Scientist: The target is a putative YdaS/YdaT antitoxin from Methylobacterium: MTDVRPLIEAAIRDRGSEARLAKACGVSQAAINKAKQVGRCSPNLAVRIEKACGISRRLLCPEFFRIPGENGAPIEGAAA

The starting design is an 85-residue minibinder: SESDLDIFARYYDFFVDELEKRGDEDIEEVAKEVIERIKKLKDPKLRDFLIKVFDKVAKAPSVDEAMDILDEVAEELLEAAKKNQ

Backbone model:
């Protein structure tokens, strides 16, 4: 499991504080603090941080957001 | 070849990207587009499960509630993937 704490800290610096990042993401400050302390970012939080700060959700939550063409096919309905 | 987690994550990705293109509007329409793609999945158990998930998403009154539904499923699948390691 990749430790993404440095990216979460970069997002915090971008917004200026944990409280400001939380407000920009529409989540509680506790959620930001917990993600930082654990060094992990949920898929939903990764999407929210990406929208707020431009840090890719694929970097923030790589176990969920893999490279979009990794299997060489688009979403199942188009490939099947 | 693809795991349930990987398949779900691709639909999650699609949903997020399509909503963003539409200014976070048209939740029901985007969810229905995802459901039409899910109907073509070969695995009937996963297909039926994902249709039920995105049916709930289509009825969500806000993007936040839609994402809460998806996040709960994502956590379950991520935990299942960890146990297989």
């Amino acid at each position: 499991m990749t430790d993404v704490r440095p990216l979460i800290e970069a997002a915090i610096r971008d917004r200026g504080s944990e409280a400001r990042l939380a407000k920009a993401c529409g989540v509680s400050q506790a959620a930001i603090n917990k993600a930082k302390q654990v060094g992990r970012c949920s898929p939903n939080l990764a999407v929210r941080i990406e929208k707020a700060c431009g840090i890719s959700r694929r970097l923030l939550c790589p176990e969920f957001f893999r490279i979009p063409g990794e299997n060489g096919a688009p979403i199942e309905g188009a490939a099947a | 070849s693809e795991s349930d987690l990987d398949i779900f994550a691709r639909y999650y990705d699609f949903f997020v990207d399509e909503l963003e293109k539409r200014g976070d509007e048209d939740i029901e329409e985007v969810a229905k587009e995802v459901i039409e793609r899910i109907k073509k999945l070969k695995d009937p158990k996963l297909r039926d499960f994902l249709i039920k998930v995105f049916d709930k998403v289509a009825k969500a009154p806000s993007v936040d509630e839609a994402m809460d539904i998806l996040d709960e499923v994502a956590e379950e699948l991520l935990e299942a993937a960890k146990k297989n390691q």

Where do they meet?

Colleague: Mainly along binder helices 1 and 4. Nonpolar side chains gather around the target's Phe64 and Phe65, while aspartates pair with its Arg48, Lys51, Arg57, Arg58 and Arg66. All structures and binding effects here are computed predictions, not measurements.

Scientist: The first trial is Lys40Leu, in binder helix 2, where the lysine has no lasting target contact. What's it likely to do to binding?

Colleague: Likely nothing. Leucine only grazes target Ala79, probably too little contact to matter. Lysine stays.

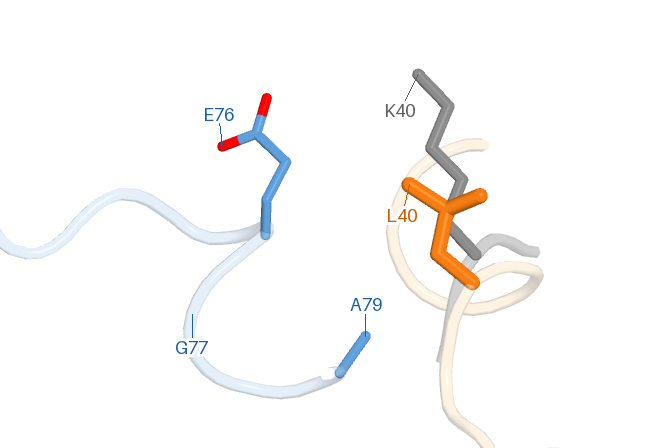
Lys40Leu near target Glu76, Gly77 and Ala79, with the old side chain gray, the new one orange and target residues blue. Here and below, any dashes link polar atoms that lie close in one sampled model; the text goes by what most predictions agree on, which may be fewer bonds.

Scientist: Binder Asp13, in helix 1, forms salt bridges with target Arg57 and Arg58 and touches Phe65. How would Asp13Leu change the interaction?

Colleague: It likely wouldn't change its strength. The binder shifts, and leucine meets target Phe65 and Asn71. New contacts with target Asn44 may offset the lost salt bridges. Aspartate stays.

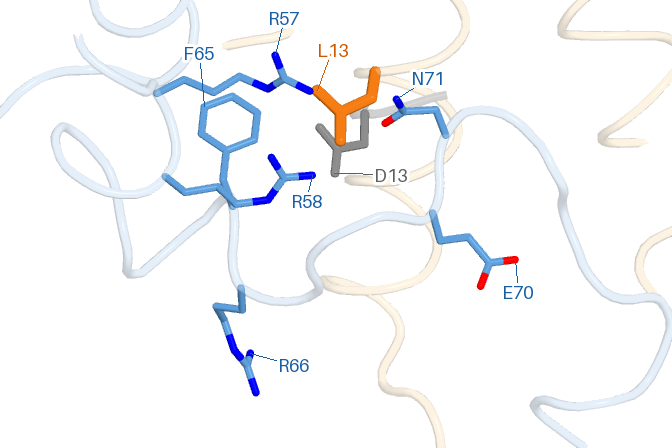
Asp13Leu with target Arg57, Arg58, Phe65 and Asn71.

Scientist: Binder Ala9, in helix 1, rests against target Phe64. Does Ala9Val strengthen the binder's hold?

Colleague: Yes, predicted binding strengthens. Valine reaches target Phe65 as well as Phe64, so its extra methyl groups probably fill space beside the rings. This becomes the best design so far, the basis for further replacements and comparisons.

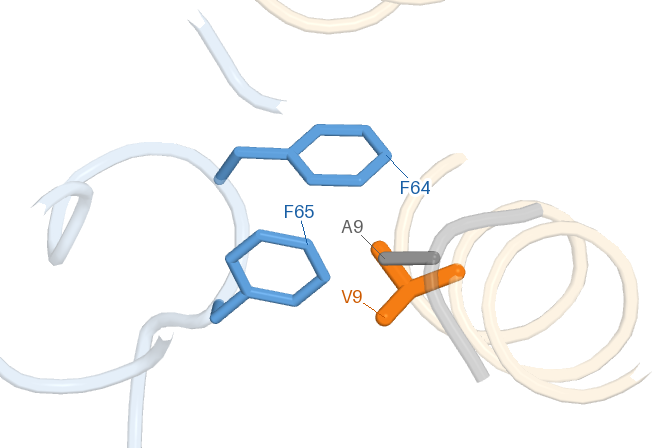
Ala9Val with target Phe64 and Phe65.

Scientist: Farther along that helix, Asp17 pairs with target Arg57. What's Asp17Trp likely to do?

Colleague: Likely diminish binding greatly. Tryptophan finds no stable contact, apparently giving up a salt bridge for nothing.

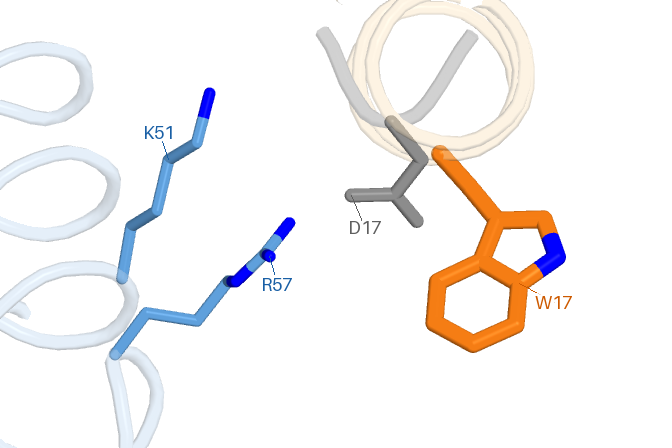
Asp17Trp with target Lys51 and Arg57.

Scientist: Binder Met67, in helix 4, lies against target Asn44. How would Met67Ser change the interaction?

Colleague: It would be expected to weaken it sharply. No reliable bound arrangement emerges, so any reason is tentative, but serine may be too short to replace methionine's packing.

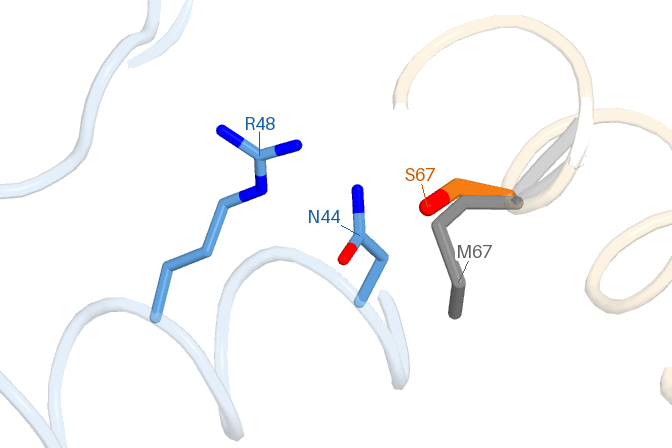
Met67Ser laid onto the earlier design's pose, with target Asn44 and Arg48.

Scientist: Binder Asp6, in helix 1, forms a salt bridge with target Arg66. Does Asp6Leu strengthen the hold?

Colleague: No, predicted binding gets much weaker, and the binder can't be placed with confidence. Leucine may suit this spot poorly because it lacks the charge to complement arginine.

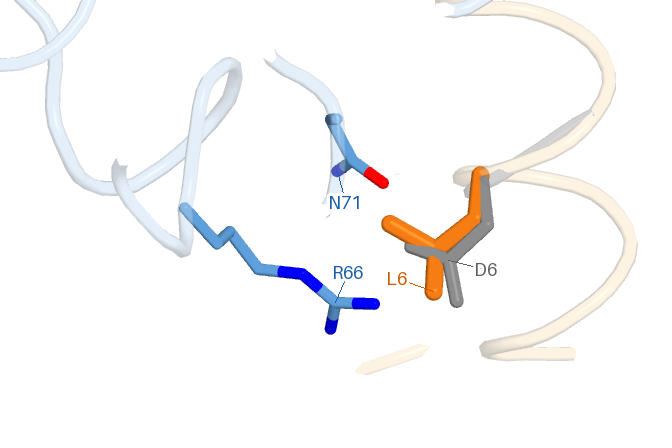
Asp6Leu laid onto the earlier design's pose, with target Arg66 and Asn71.

Scientist: Next come Glu2Tyr, Leu78Val and Gln85Asn together. Binder Leu78, in helix 4, touches target Glu63 and Phe64, while the binder's loop residues Glu2 and Gln85 have no steady partner. What's the likely effect on binding?

Colleague: They likely enhance it. Tyrosine lies against target Arg66, valine keeps leucine's partners, and asparagine stays free. Binder Glu20 also pairs with target Lys51. The added contacts may help, but this trial can't credit any one replacement. All three enter the best design so far.

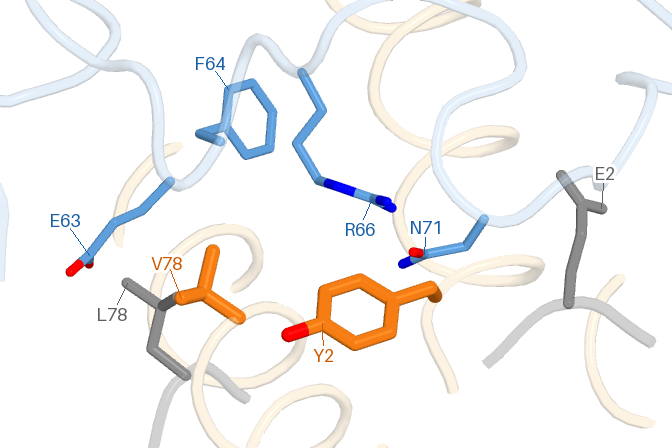
Leu78Val and Glu2Tyr with target Glu63, Phe64, Arg66 and Asn71.

Scientist: Binder Val9 sits against target Phe64 and Phe65. How would Val9Trp change the interaction?

Colleague: It would weaken it severely in the prediction, leaving no trustworthy pose. A space that suits valine probably can't hold tryptophan's double ring.

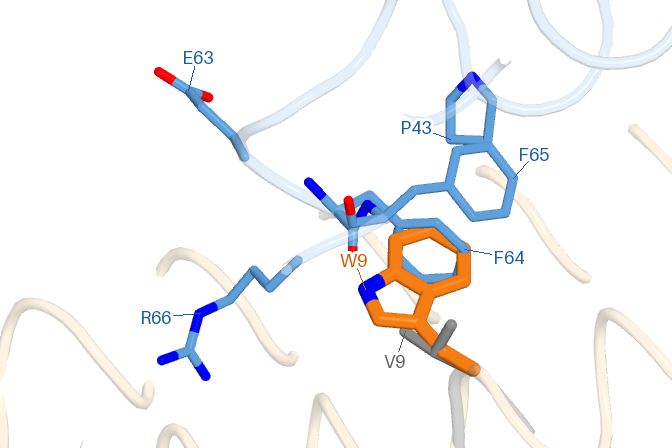
Val9Trp laid onto the earlier design's pose, with target Pro43, Phe64 and Phe65.

Scientist: Binder Tyr2 touches target Arg66. Does reverting it, Tyr2Glu, strengthen the hold?

Colleague: No, predicted binding stays roughly where it was. The pose shifts and glutamate has no stable contact, which suggests tyrosine isn't essential to the earlier gain. Tyrosine stays nonetheless.

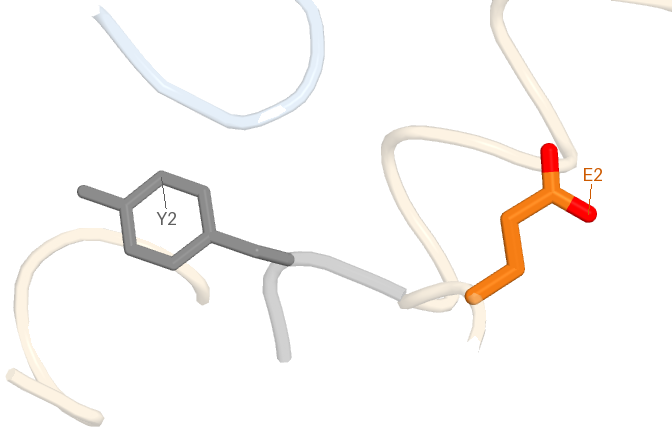
Tyr2Glu, with the old binder laid onto the new pose and no target residue near enough to draw.

Scientist: Back to binder Asp6 and its salt bridge with target Arg66. What's Asp6Val likely to do?

Colleague: Likely diminish binding greatly. Valine touches target Ile67, but binder Tyr2 leaves target Arg66, and binder Val9 leaves target Phe65. Again, a nonpolar side chain seems a poor substitute for this aspartate.

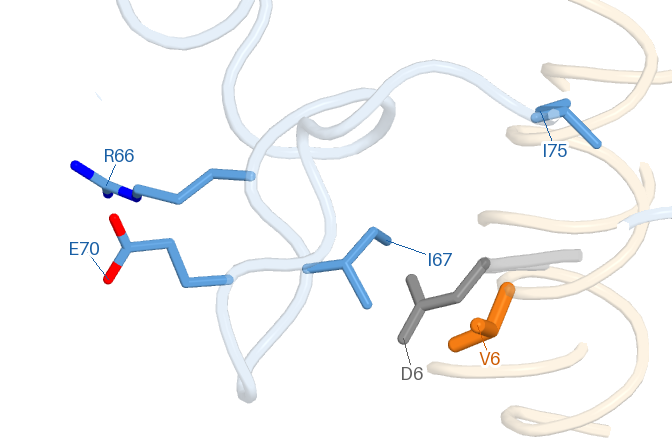
Asp6Val with target Arg66, Ile67, Glu70 and Ile75.

Scientist: Binder Arg10, in helix 1, brushes target Ile75, Glu76, Ala78 and Ala79. The binder's loop residues Ser3 and Leu41 make no lasting contact. How would Ser3Glu, Arg10Gln and Leu41Val together change the interaction?

Colleague: They would likely weaken it a great deal. Glutamine rests on target Ala78 and the other two remain unengaged. The contacts don't explain so large a loss.

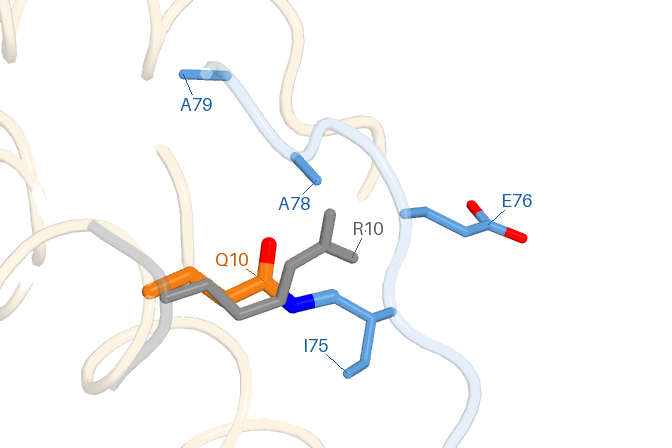
Arg10Gln with target Ile75, Glu76, Ala78 and Ala79.

Scientist: Binder Tyr12, in helix 1, touches target Pro43, Phe64 and Phe65. Binder Asp71, in helix 4, touches target Pro43 and Asn44, and each hydrogen-bonds to that asparagine's backbone. Binder Asp13 meets target Arg57 and Phe65. Do Tyr12Phe, Asp13Leu and Asp71Gly strengthen the hold?

Colleague: No, modelled binding gets far weaker. In a shifted pose, phenylalanine and leucine still pack against the target, but glycine loses contact. The hydrogen bonds to target Asn44 and salt bridges to its Arg57 disappear. Those losses may be responsible, and glycine may loosen the helix, but the effects can't be separated.

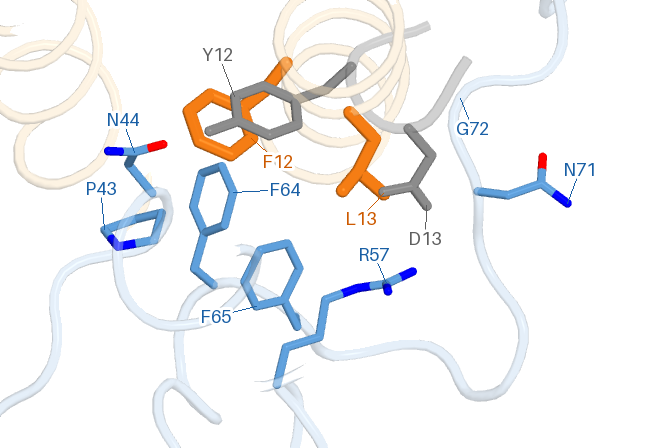
Tyr12Phe and Asp13Leu with target Pro43, Asn44, Arg57, Phe64 and Phe65.

Scientist: Binder Arg10 skims the target's tail, while binder Tyr11 beside it and Pro44 in helix 3 have no steady partner. What are Arg10Glu, Tyr11Leu and Pro44Lys likely to do?

Colleague: Likely diminish binding. None of the new residues holds a contact, the pose shifts, and binder Glu20 loses its salt bridge to target Lys51. Both trials replacing Arg10 fare poorly, though neither isolates it.

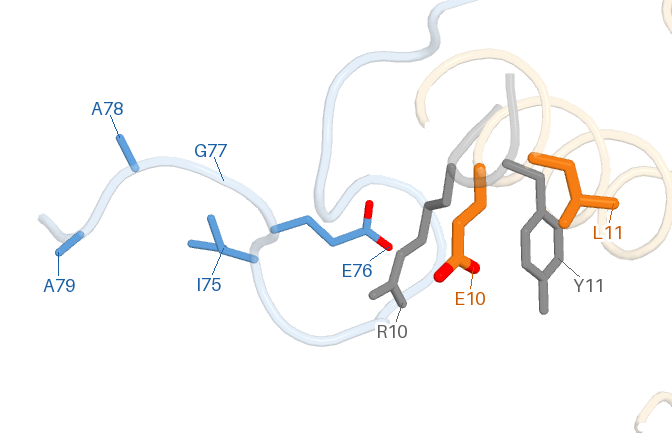
Arg10Glu and Tyr11Leu with target Ile75 through Ala79.

Scientist: Binder Leu5, in helix 1, packs against target Phe64. How would Leu5Lys change the interaction?

Colleague: It would be expected to strengthen it. Lysine keeps that packing and hydrogen-bonds to the backbone of target Phe64 and Arg66. Its carbon chain probably stands in for leucine while its amino group reaches the carbonyls. Binder Tyr2 moves from target Arg66 to Ile67 and Ile75, and binder Val9 gains target Ile67. Binder Asp6 and Glu20 lose their salt bridges, so pairing with target Arg66 may not fully explain Asp6's value. Lysine joins the best design so far.

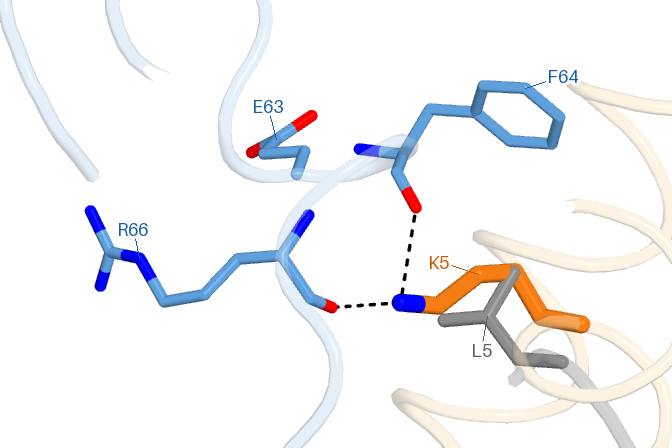
Leu5Lys with target Glu63, Phe64 and Arg66.

Scientist: With binder Tyr2 and Lys5 placed that way, and its loop residue Glu25 unengaged, do Tyr2Glu, Lys5Ile and Glu25Lys strengthen the hold?

Colleague: No, predicted binding gets much weaker. Glutamate pairs with target Arg66, isoleucine touches target Phe64, and the new lysine stays free. Losing the backbone hydrogen bonds is a plausible cause, though contacts with target Ile67 and Arg58 also go, and no replacement is isolated.

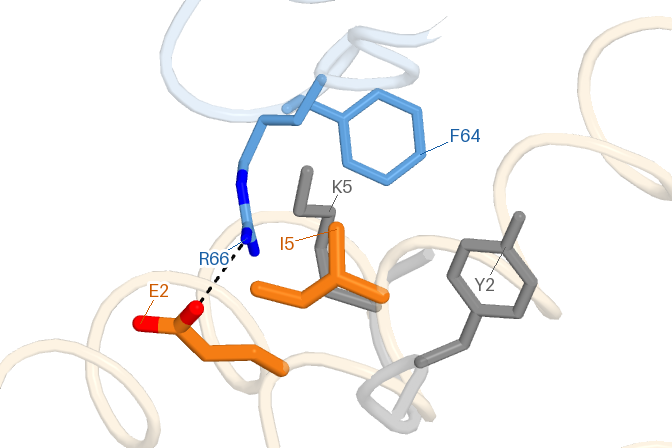
Tyr2Glu and Lys5Ile with target Phe64 and Arg66, the old binder laid onto the new pose.

Scientist: Binder Tyr12 still touches target Pro43, Phe64 and Phe65 and bonds to the Asn44 backbone. What's Tyr12Ile likely to do?

Colleague: Likely diminish binding sharply. Isoleucine keeps the phenylalanines but loses the proline and the hydrogen bond. Tyrosine's ring and hydroxyl seem suited to spanning these two parts of the target.

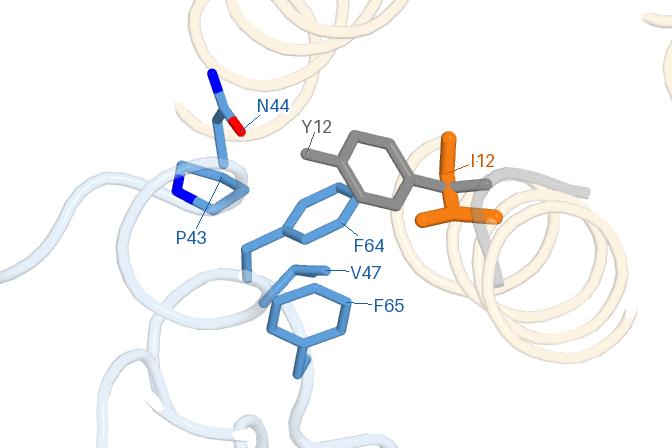
Tyr12Ile with target Pro43, Asn44, Val47, Phe64 and Phe65.

Scientist: Binder Val9 now contacts target Phe64, Phe65 and Ile67. How would Val9Met change the interaction?

Colleague: It would likely weaken it greatly. Methionine retains the phenylalanines but loses the isoleucine. Taken with alanine and tryptophan, this suggests a space that fits a compact, branched side chain.

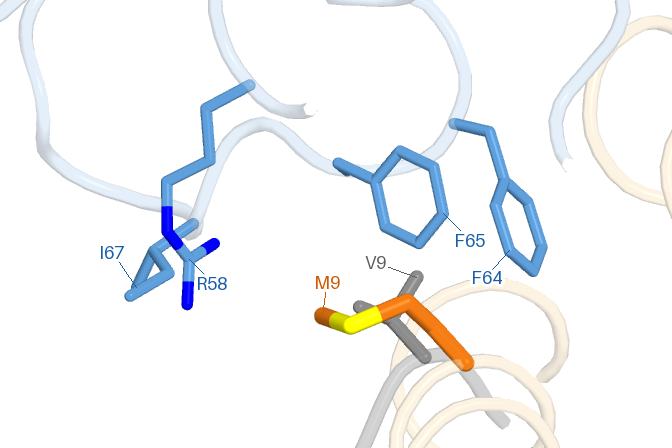
Val9Met with target Arg58, Phe64, Phe65 and Ile67.

Scientist: Binder Ala74, in helix 4, also touches target Phe64. Does Ala74Met strengthen the hold?

Colleague: No, computed binding gets far weaker. Methionine reaches target Pro43 and Phe64, but binder Lys5, Phe8 and Val9 all lose their packing against that phenylalanine. The added bulk probably crowds helix 1 away, outweighing new contacts elsewhere.

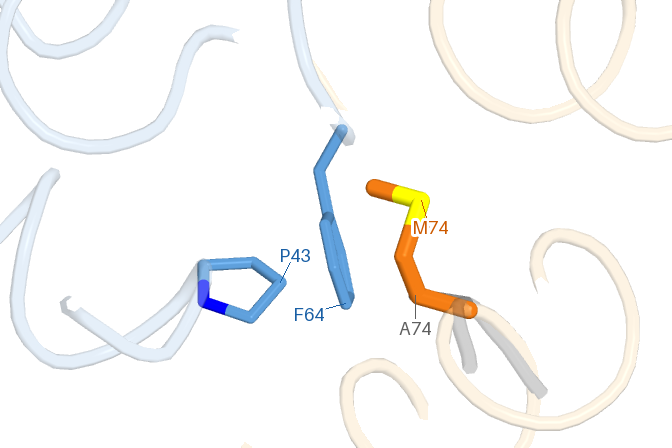
Ala74Met with target Pro43 and Phe64.

Scientist: Binder Tyr2 touches target Ile67 and Ile75, binder Asp6 touches that same Ile67, and binder Ala74 meets target Phe64. What are Tyr2Ile, Asp6Tyr and Ala74Val likely to do?

Colleague: Likely diminish binding severely, with no dependable pose to inspect. Removing Asp6 and enlarging Ala74 both echo earlier losses, but the cause here remains uncertain.

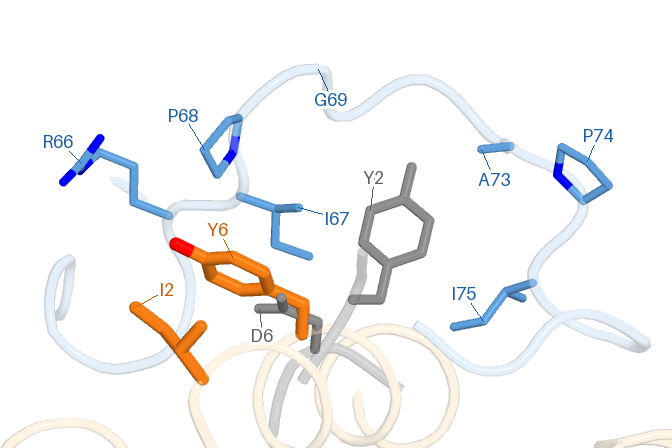
Asp6Tyr and Tyr2Ile with target Arg66, Ile67, Pro68 and Ile75.

Scientist: Which design comes out best overall?

Colleague: The one carrying Glu2Tyr, Leu5Lys, Ala9Val, Leu78Val and Gln85Asn. Its interface is confidently modelled, and it is predicted to bind far better than the start: SYSDKDIFVRYYDFFVDELEKRGDEDIEEVAKEVIERIKKLKDPKLRDFLIKVFDKVAKAPSVDEAMDILDEVAEELVEAAKKNN

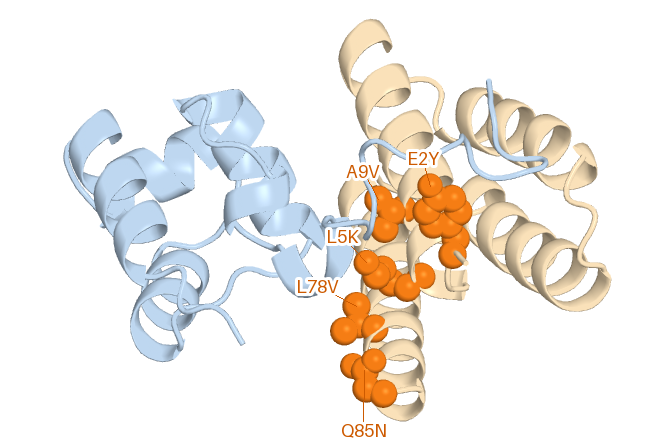
The whole final complex, with the target pale blue, the binder pale orange and side chains that differ from the start as orange spheres.

Scientist: So what does this target want from a binder?

Colleague: The predictions favor closely fitted packing around its Phe64, Phe65 and Ile67. On the binder, that means valine at position 9 and a small alanine at 74, with Phe8 and Val78 alongside. They also favor side chains that both pack and hydrogen-bond to the target's backbone, as binder Lys5, Tyr12 and Asp71 do, and methionine at 67 against target Asn44.

Around that core, they favor acidic residues facing the target's arginines, especially binder Asp17, although Asp13 can give way to leucine in the starting design. They argue against nonpolar replacements for binder Asp6, long or bulky side chains at 9 and 74, and shortening Tyr12 or Met67.